# Tuning a minibinder against ribosomal RNA methyltransferase E

The target is ribosomal RNA small subunit methyltransferase E from Mycoplasmatota, possibly a single domain of it: MFRFFVEQKEDNYFILTNEILNHIKVARVQNKNFICIYEQVFYLCKLEGKKALIIEKIDANHEFKNQVILAMSVINTKRFELTIQKAAELGVSLFIPMLSQNVEQKLGNDIDKKLQRWKTIALNACEQSFRNKVMEITYPKSFNEVIEMEVKNKYIAHEKAKDFLTKSSFETNSLFLIGPEGGFSQKEIDLAQEKSFELIWLGKRILRAETAAFFVLSRINED

The starting design is a 64-residue minibinder: MIKVKIPEGYLLIYPNEYLQQYDFYFEDKKGKEHFLNILLKSIEGLTEEVLKEFSRNLFKIKFQ

Predicted complex (target, then binder):
Amino acid sequence: MFRFFVEQKEDNYFILTNEILNHIKVARVQNKNFICIYEQVFYLCKLEGKKALIIEKIDANHEFKNQVILAMSVINTKRFELTIQKAAELGVSLFIPMLSQNVEQKLGNDIDKKLQRWKTIALNACEQSFRNKVMEITYPKSFNEVIEMEVKNKYIAHEKAKDFLTKSSFETNSLFLIGPEGGFSQKEIDLAQEKSFELIWLGKRILRAETAAFFVLSRINED
Amino acid sequence: MIKVKIPEGYLLIYPNEYLQQYDFYFEDKKGKEHFLNILLKSIEGLTEEVLKEFSRNLFKIKFQ
């Protein structure tokens, strides 16, 4: 069943943008029920002219109770986009593209166009994964900006943290830092620890950066 | 890749193996590609005629 985020409600209808109407036509759901997501609430709908007639409310909450923030160091473009998609699927509230010391991938001159593409990937993934809300994506932030954030549970993934017990699960209201292909520098690890970040060991094998993100996100307790 | 001629240039549809979706682009007459903010899981049933009709409506929305 297709799902669309909508922004405008009038009586028992949602107003559909031309973009959504085109998606309905391309997806060939003009004569089928679909879901509209309005103010984090699901509604079973059918197309009536250019509006979505509300059939019934679907009382479901698929969101964590508290925020989950992923600060992901910029990596290879296709793998970074995959990370955005899977972060949205895994319930991330806020995705922060991070510029840490060992980042090799250049973002180029048109960050607004990149950001719009990333937001489109996130939107599509949130619709597909049956989320109540769209994962937010910020403009890129420096490592130093990210470690100043005030979040209850702060974690940094570090390959050389093998002397720490690996947590089997994580609670929400959390911030996770994931490094680029080259990892975090020791200086960056030291700075994060000064800001009360807890190191996360990712096990005995070396994980690709996107795999490290999926590893930690998959262990967040549903609340 | 699927490339469909339209009056304003071309509609390009790229398979995206990483996202397991299809990316939609507009190629203008200067050869510059513009992402249309459209990702679809399937292009089944999207004939050239359907895509040309789709592009006419989409073209009225500024490409960025």
């Amino acid at each position: 069943m297709f799902r669309f985020f909508v922004e405008q409600k009038e009586d028992n209808y949602f107003i559909l943008t031309n973009e959504i109407l085109n998606h309905i036509k391309v997806a060939r759901v003009q004569n089928k029920n679909f879901i509209c997501i309005y103010e984090q609430v699901f509604y079973l709908c059918k197309l009536e002219g250019k509006k979505a007639l509300i059939i019934e409310k679907i009382d479901a909450n698929h969101e964590f109770k508290n925020q989950v923030i992923l600060a992901m160091s910029v990596i290879n473009t296709k793998r970074f986009e995959l990370t955005i998609q899977k972060a949205a699927e895994l319930g991330v509230s806020l995705f922060i593209p991070m510029l840490s010391q060992n980042v090799e991938q250049k973002l180029g001159n048109d960050i607004d166009k990149k950001l719009q593409r990333w937001k489109t990937i996130a939107l599509n993934a949130c619709e597909q994964s049956f989320r109540n809300k769209v994962m937010e994506i910020t403009y890129p932030k420096s490592f130093n900006e990210v470690i100043e954030m005030e979040v209850k549970n702060k974690y940094i993934a570090h390959e050389k943290a093998k002397d720490f017990l690996t947590k089997s699960s994580f609670e929400t209201n959390s911030l996770f830092l994931i490094g680029p292909e080259g990892g975090f520098s020791q200086k960056e690890i030291d700075l994060a620890q000064e800001k009360s970040f807890e190191l996360i060991w990712l096990g005995k094998r070396i994980l690709r950066a996107e795999t490290a993100a999926f590893f930690v996100l998959s262990r967040i307790n549903e609340d | 890749m699927i490339k469909v001629k339209i009056p304003e240039g071309y509609l390009l549809i790229y398979p995206n193996e990483y996202l397991q979706q299809y990316d939609f682009y507009f190629e203008d007459k200067k050869g510059k590609e513009h992402f249309l903010n459209i990702l679809l899981k399937s292009i089944e049933g999207l004939t050239e005629e359907v895509l040309k009709e789709f592009s006419r409506n989409l073209f009225k929305i500024k490409f960025q």

The site is mostly helical. One stretch of the target runs from N18 to A27, with the loop residues F2 and R28 nearby. A second includes K78, R79, E81, L82 and Q85, and a third includes K113, Q116, R117, T120, I121, N124 and Q128. The binder meets this surface with the loop holding its Y18 and L19, with strands 3 and 4, and with helix 1.

All structures here are computed, so every effect on binding is a prediction and not a measurement. Each variant is made from the template, the best design so far, and compared with it.

## The edges of the interface

The first variant combines Y18E and K32E, and the result is a predicted loss of affinity. In the template, the binder's Y18 rests against the target's K78, while its K32, on strand 4, sits near the like charge of the target's K113. Glutamates might seem good partners for these lysines, but the variant cannot be placed on the target with confidence. There are no new contacts to interpret, and neither mutation can be blamed individually. The starting design remains the template.

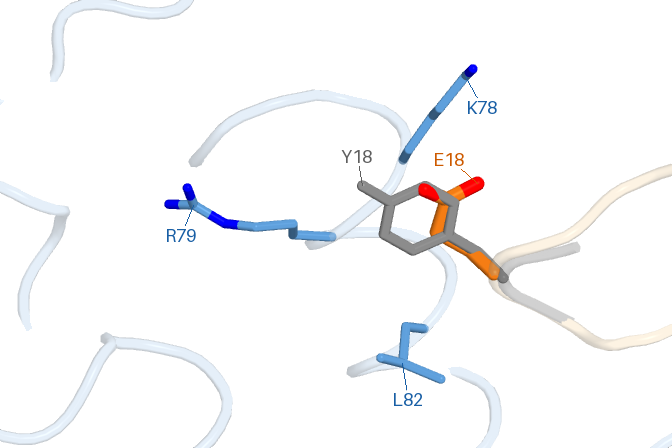
Y18E beside the target's K78, R79 and L82, with the old side chain in gray, the new one in orange and target residues in blue. Only one of the repeated predictions is pictured each time, with dashes for its possible hydrogen bonds; the text follows the consensus of the predictions, so the two can differ.

Once K32E and N57D are made together, the predicted interaction is strengthened. The binder's E32 has no steady partner in this model, but the positive charge next to the target's K113 is gone. On helix 1, N57 only grazes the target's N22, whereas D57 forms a salt bridge with the target's K25. Relieving a repulsion and adding a charge pair could both help, and their shares cannot be separated. Both mutations enter the template.

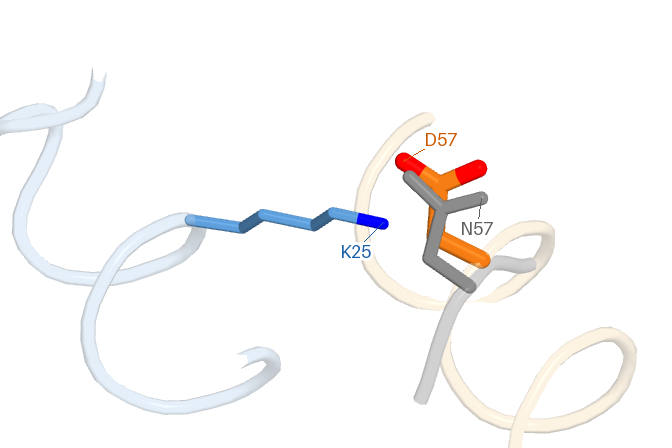
N57D and the target's K25, with the old binder laid onto the new pose.

With L58K, the binder is expected to grip the target more loosely than the template does. L58, also on helix 1, makes only slight contact with the target's N22, and the lysine variant has no reliable pose. So small a contact hardly explains the loss. Leucine may instead help to seat the helix, a job that a long, charged side chain could do poorly. L58 stays.

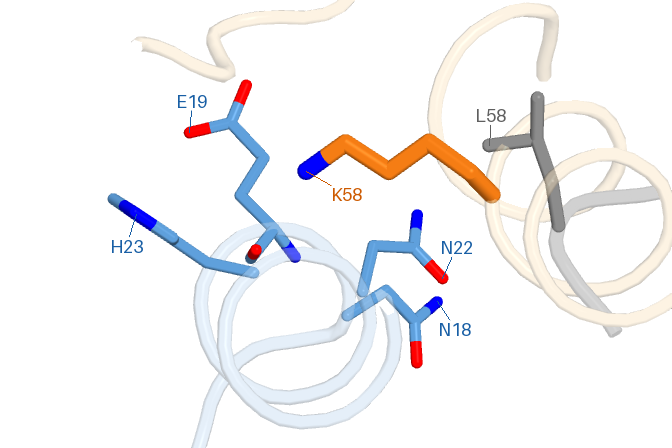
L58K near the target's N18, E19, N22 and H23, with the variant laid onto the earlier design's pose.

## Strand 4 and the binder's loops

The mutation I38T would probably improve binding, and by a large margin. On strand 4, I38 lies against the target's H23, whereas T38 hydrogen-bonds to the target's N124. Threonine keeps the branched shape that suits a strand, but it is smaller and has a hydroxyl to offer an amide.

The pose shifts as well. The binder's L19 gains contact with the target's L82, F35 with Q116, and L39 with V26. In exchange, the binder's Q21 gives up hydrogen bonds to the target's N124 and Q128, and its F24 leaves the target's V26. The gain belongs to this single mutation, but it probably reflects the reseated interface as well as the new hydrogen bond. T38 joins the template.

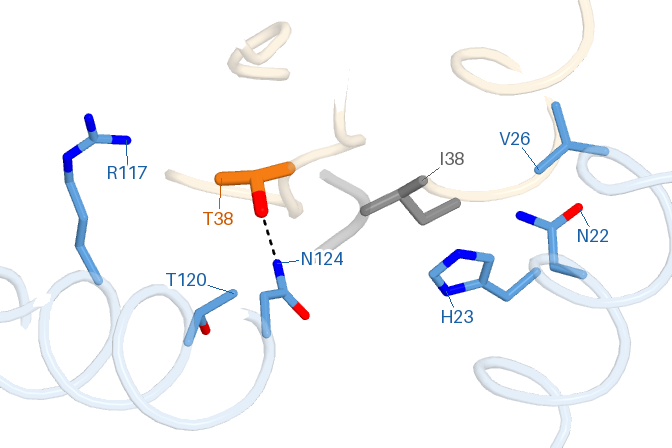
I38T among the target's N22, H23, V26, R117, T120 and N124.

A look at E8K with Y18D suggests that the pair is neutral for predicted binding. Binder position 8 lies in a loop and has no lasting contact with the target as either residue. Y18 now packs against the target's K78 and L82, while D18 only brushes those residues and Q85. Some packing is therefore lost without an evident net cost. The template is unchanged.

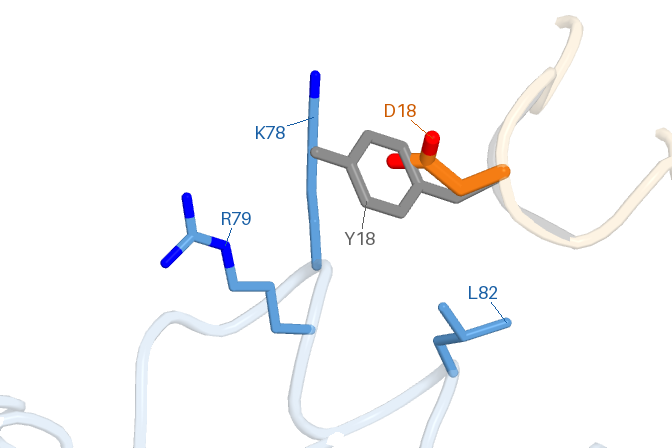
Y18D next to the target's K78, R79 and L82.

The variant with N37S and L40P gives predicted affinity on a par with the template. On strand 4, N37 scarcely reaches the target's T120, while S37 makes a hydrogen bond to the target's E19. Proline keeps only a trace of the contact between L40 and the target's Q128, and the binder's I61 loses its packing on the target's E19. These changes may offset one another, or each may matter little. Neither mutation is kept.

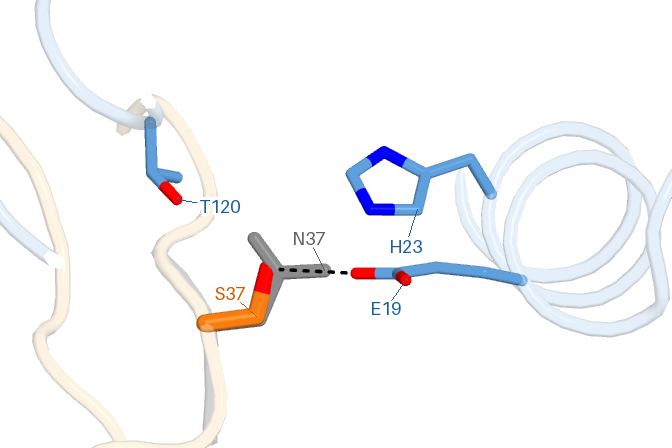
N37S with the target's E19, H23 and T120.

When L40P is made alone, the modelled interaction is preserved. The binder's P40 has no steady contact with the target, so the packing on Q128 disappears, while the binder's I43 settles against the target's A27. Proline often disrupts strands because it lacks a backbone NH, but this position is next to a loop, which may explain the tolerance. The template keeps L40.

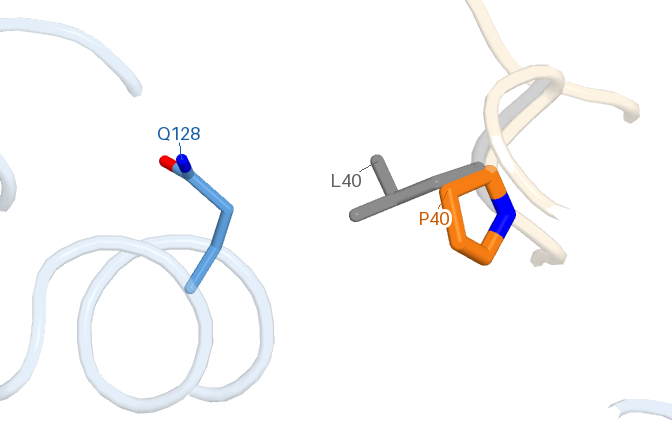
L40P and the target's Q128.

With Y18D and L40P together, the binder is predicted to hold the target about as tightly as the template does. D18 again only skims the target's K78, L82 and Q85, P40 makes faint contact with the target's Q128, and the binder's I43 again meets the target's A27. Giving up both large side chains at once has no clear cost, which suggests that neither is a main anchor. The variant is set aside.

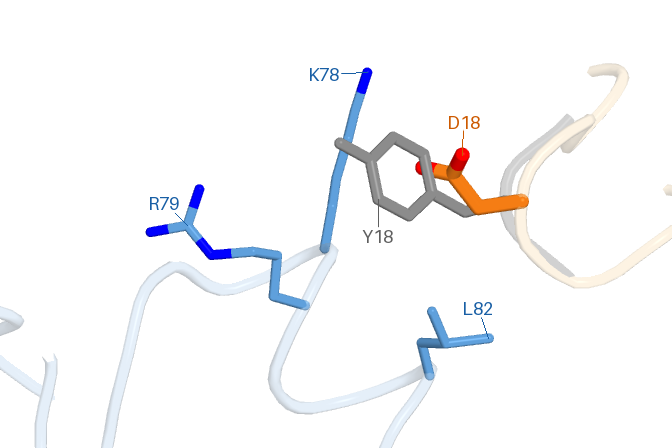
Y18D, from the variant that also carries L40P, near the target's K78, R79 and L82.

Making K41M would probably leave binding as it is. In the current pose, this loop position after strand 4 has no steady target contact with either lysine or methionine. The binder's Y18 picks up packing on the target's R79, without an apparent benefit. A hydrophobic side chain has little to offer when it has no surface to cover, and K41 stays.

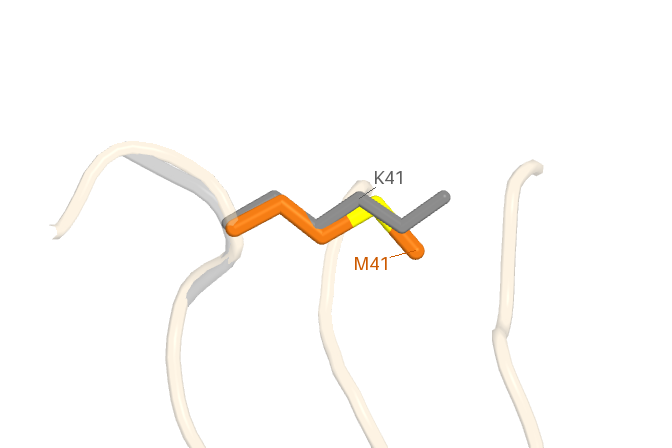
K41M, with no target residue close enough to be drawn.

## The loops and helix 1

The pairing of L19Q with E53R appears to hurt predicted binding severely. In the template, the binder's L19 nestles against the target's E81, L82, Q85 and I121, and its backbone hydrogen-bonds to Q85. E53, on helix 1, lightly touches the target's K25. The variant yields no dependable pose. Glutamine would put a polar amide where leucine covers hydrophobic side chains, and arginine would bring positive charge toward K25. Either could be responsible, and both are dropped.

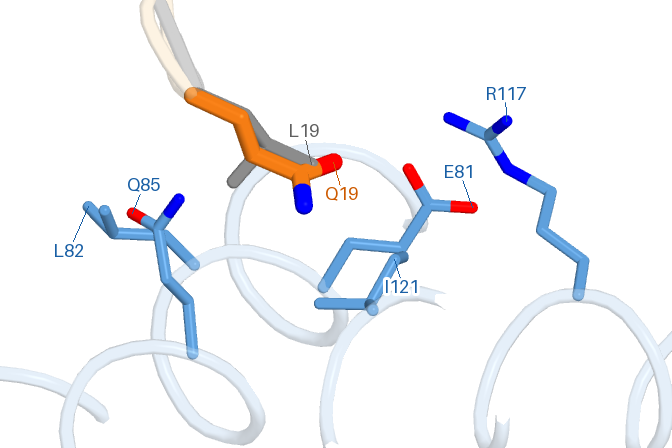
L19Q among the target's E81, L82, Q85, R117 and I121, with the variant laid onto the earlier design's pose.

The single mutation E8K leaves predicted affinity level with the template. Neither glutamate nor lysine at this loop position engages the target steadily. Reversing a charge seems to matter little when it has no partner across the interface. E8 is retained.

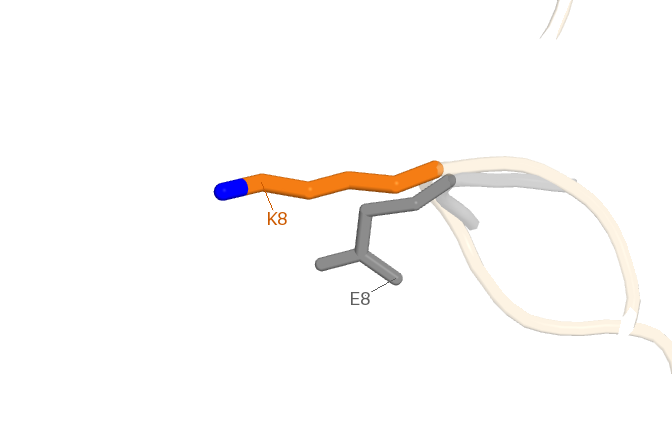
E8K, which has no target residue near enough to show.

Once L58W is made, the predicted interaction is undermined. Tryptophan packs against the target's E19, where leucine only grazes the target's N22, so the added contact does not explain the outcome. Lysine and tryptophan differ greatly in chemistry, but both reach farther than leucine and both fare worse. One reading is that helix 1 sits best with a compact hydrophobic residue here. The template keeps L58.

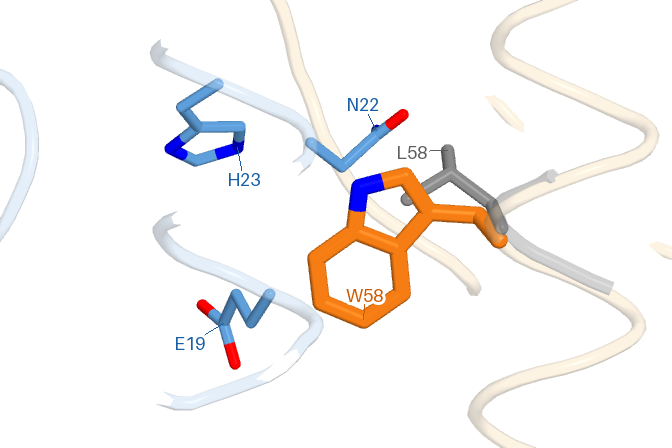
L58W beside the target's E19, N22 and H23.

With Y18D alone, the binder is expected to grip about as firmly as the template. The tyrosine's packing on the target's K78 and L82 gives way to glancing contacts with these residues and Q85, and no salt bridge to K78 appears. The ring thus seems dispensable in this template, and an acid is tolerated. That cautions against blaming charge alone for the earlier result with Y18E, which came with another mutation and a different template. Y18 stays.

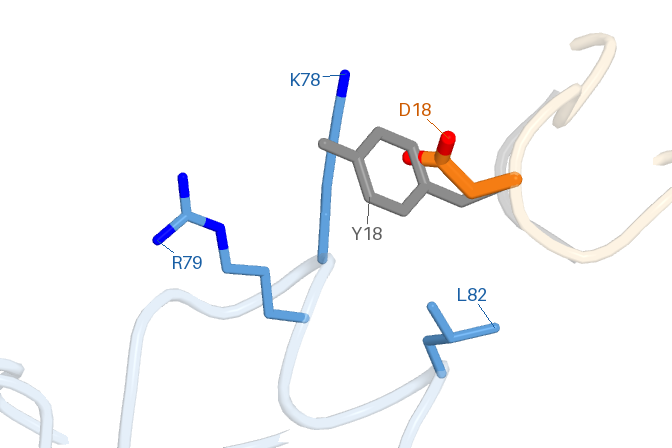
The lone mutation Y18D with the target's K78, R79 and L82.

## Packing against the target's helices

If Y18I and F35L were made together, binding would probably be compromised. The binder's I18 keeps the tyrosine's contacts with the target's K78 and L82. On strand 4, F35 lies across the target's Q116, R117 and T120, whereas L35 hardly reaches R117. A flat aromatic ring can cover the long side chains of arginine and glutamine in a way that leucine may not. Since position 18 tolerates even aspartate, F35L is the likelier cause, although it is not tested alone. Neither mutation is adopted.

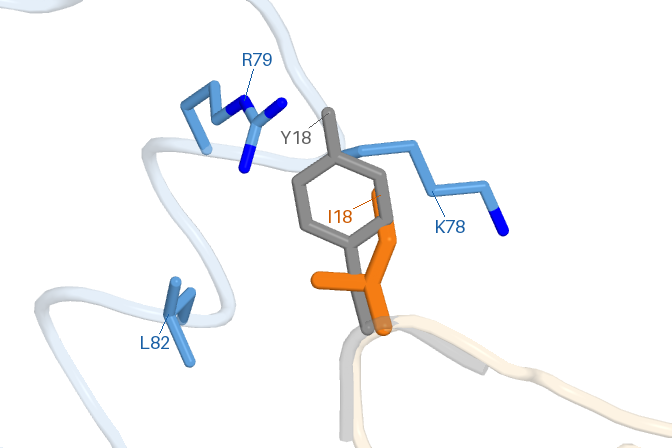
Y18I against the target's K78, R79 and L82.

The variant with F35Q and E53R seems to do great harm to predicted binding. It removes the binder's ring from the target's Q116, R117 and T120 and reverses the charge near the target's K25, and no credible pose emerges. The result fits a need for an aromatic residue at position 35. However, E53R is also present in the earlier large loss with L19Q, so it could account for much of both. The template stands.

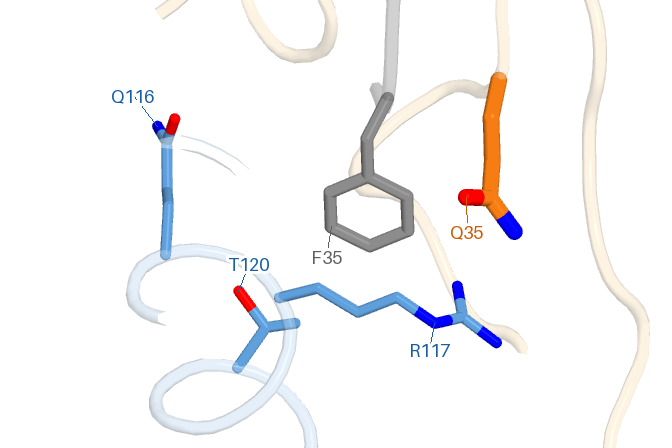
F35Q with the target's Q116, R117 and T120.

Combining L19K with T38I gives a large predicted loss of affinity. The binder's K19 keeps the backbone hydrogen bond to the target's Q85, touches E81 and forms a salt bridge with it. But it gives up the packing on the target's L82, Q85 and I121 and brings its charge close to R117. The binder's I38 rests on the target's I121 and N124 without threonine's hydrogen bond.

Elsewhere, the binder's Y18 loses the target's L82, F35 loses Q116, and I61 loses N22. Undoing I38T could be costly by itself, so the share due to L19K is uncertain. The new salt bridge evidently does not make up for the rest, and the variant is discarded.

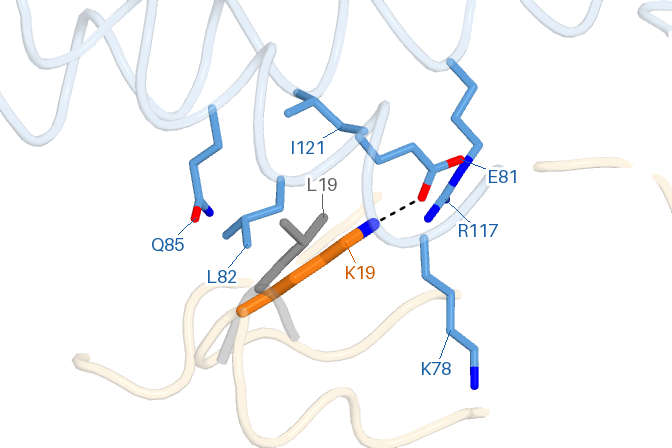
L19K among the target's K78, E81, L82, Q85, R117 and I121.

## The whole interface

The best design carries K32E, I38T and N57D. It has a confidently modelled interface and is predicted to bind far better than the starting design.

Its sequence is: MIKVKIPEGYLLIYPNEYLQQYDFYFEDKKGEEHFLNTLLKSIEGLTEEVLKEFSRDLFKIKFQ

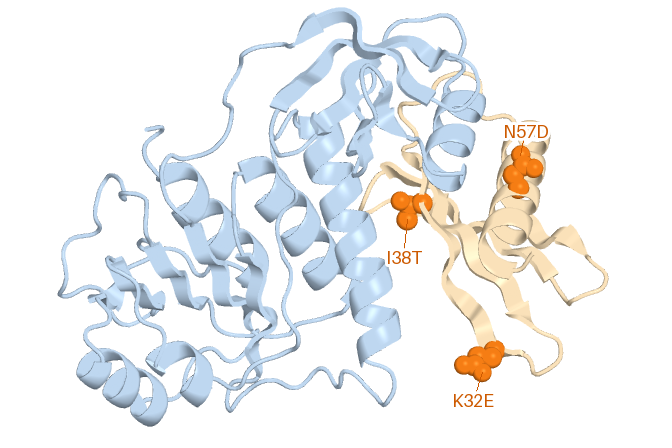
The final complex, with the target in pale blue, the binder in pale orange and the side chains that differ from the start as orange spheres.

The predictions favor a small, hydrogen-bonding side chain at binder position 38, where threonine meets the target's N124. This is the one gain traced to a single mutation. They also favor acids facing the target's basic residues: in the final model, the binder's D23 pairs with R117, D57 with K25, and E32 now with K113.

For packing, the models favor leucine at binder position 19, against the target's L82 and I121, and an aromatic ring at 35, over the target's Q116, R117 and T120. Both preferences rest on variants with paired mutations. The binder's L39, F54 and I61 cover the target's helix from N18 to V26, its I43 touches the target's F2, and the backbone of its E44 hydrogen-bonds to the target's R28. None of these positions is tested by mutation.

Binder positions 8, 18, 40 and 41 tolerate some substitutions in this pose, but offer no predicted gain. The predictions argue against lysine or tryptophan at 58 and against returning to isoleucine at 38. With less certainty, they also discourage polar or charged residues at 19, loss of the ring at 35, and arginine at 53 near the target's K25.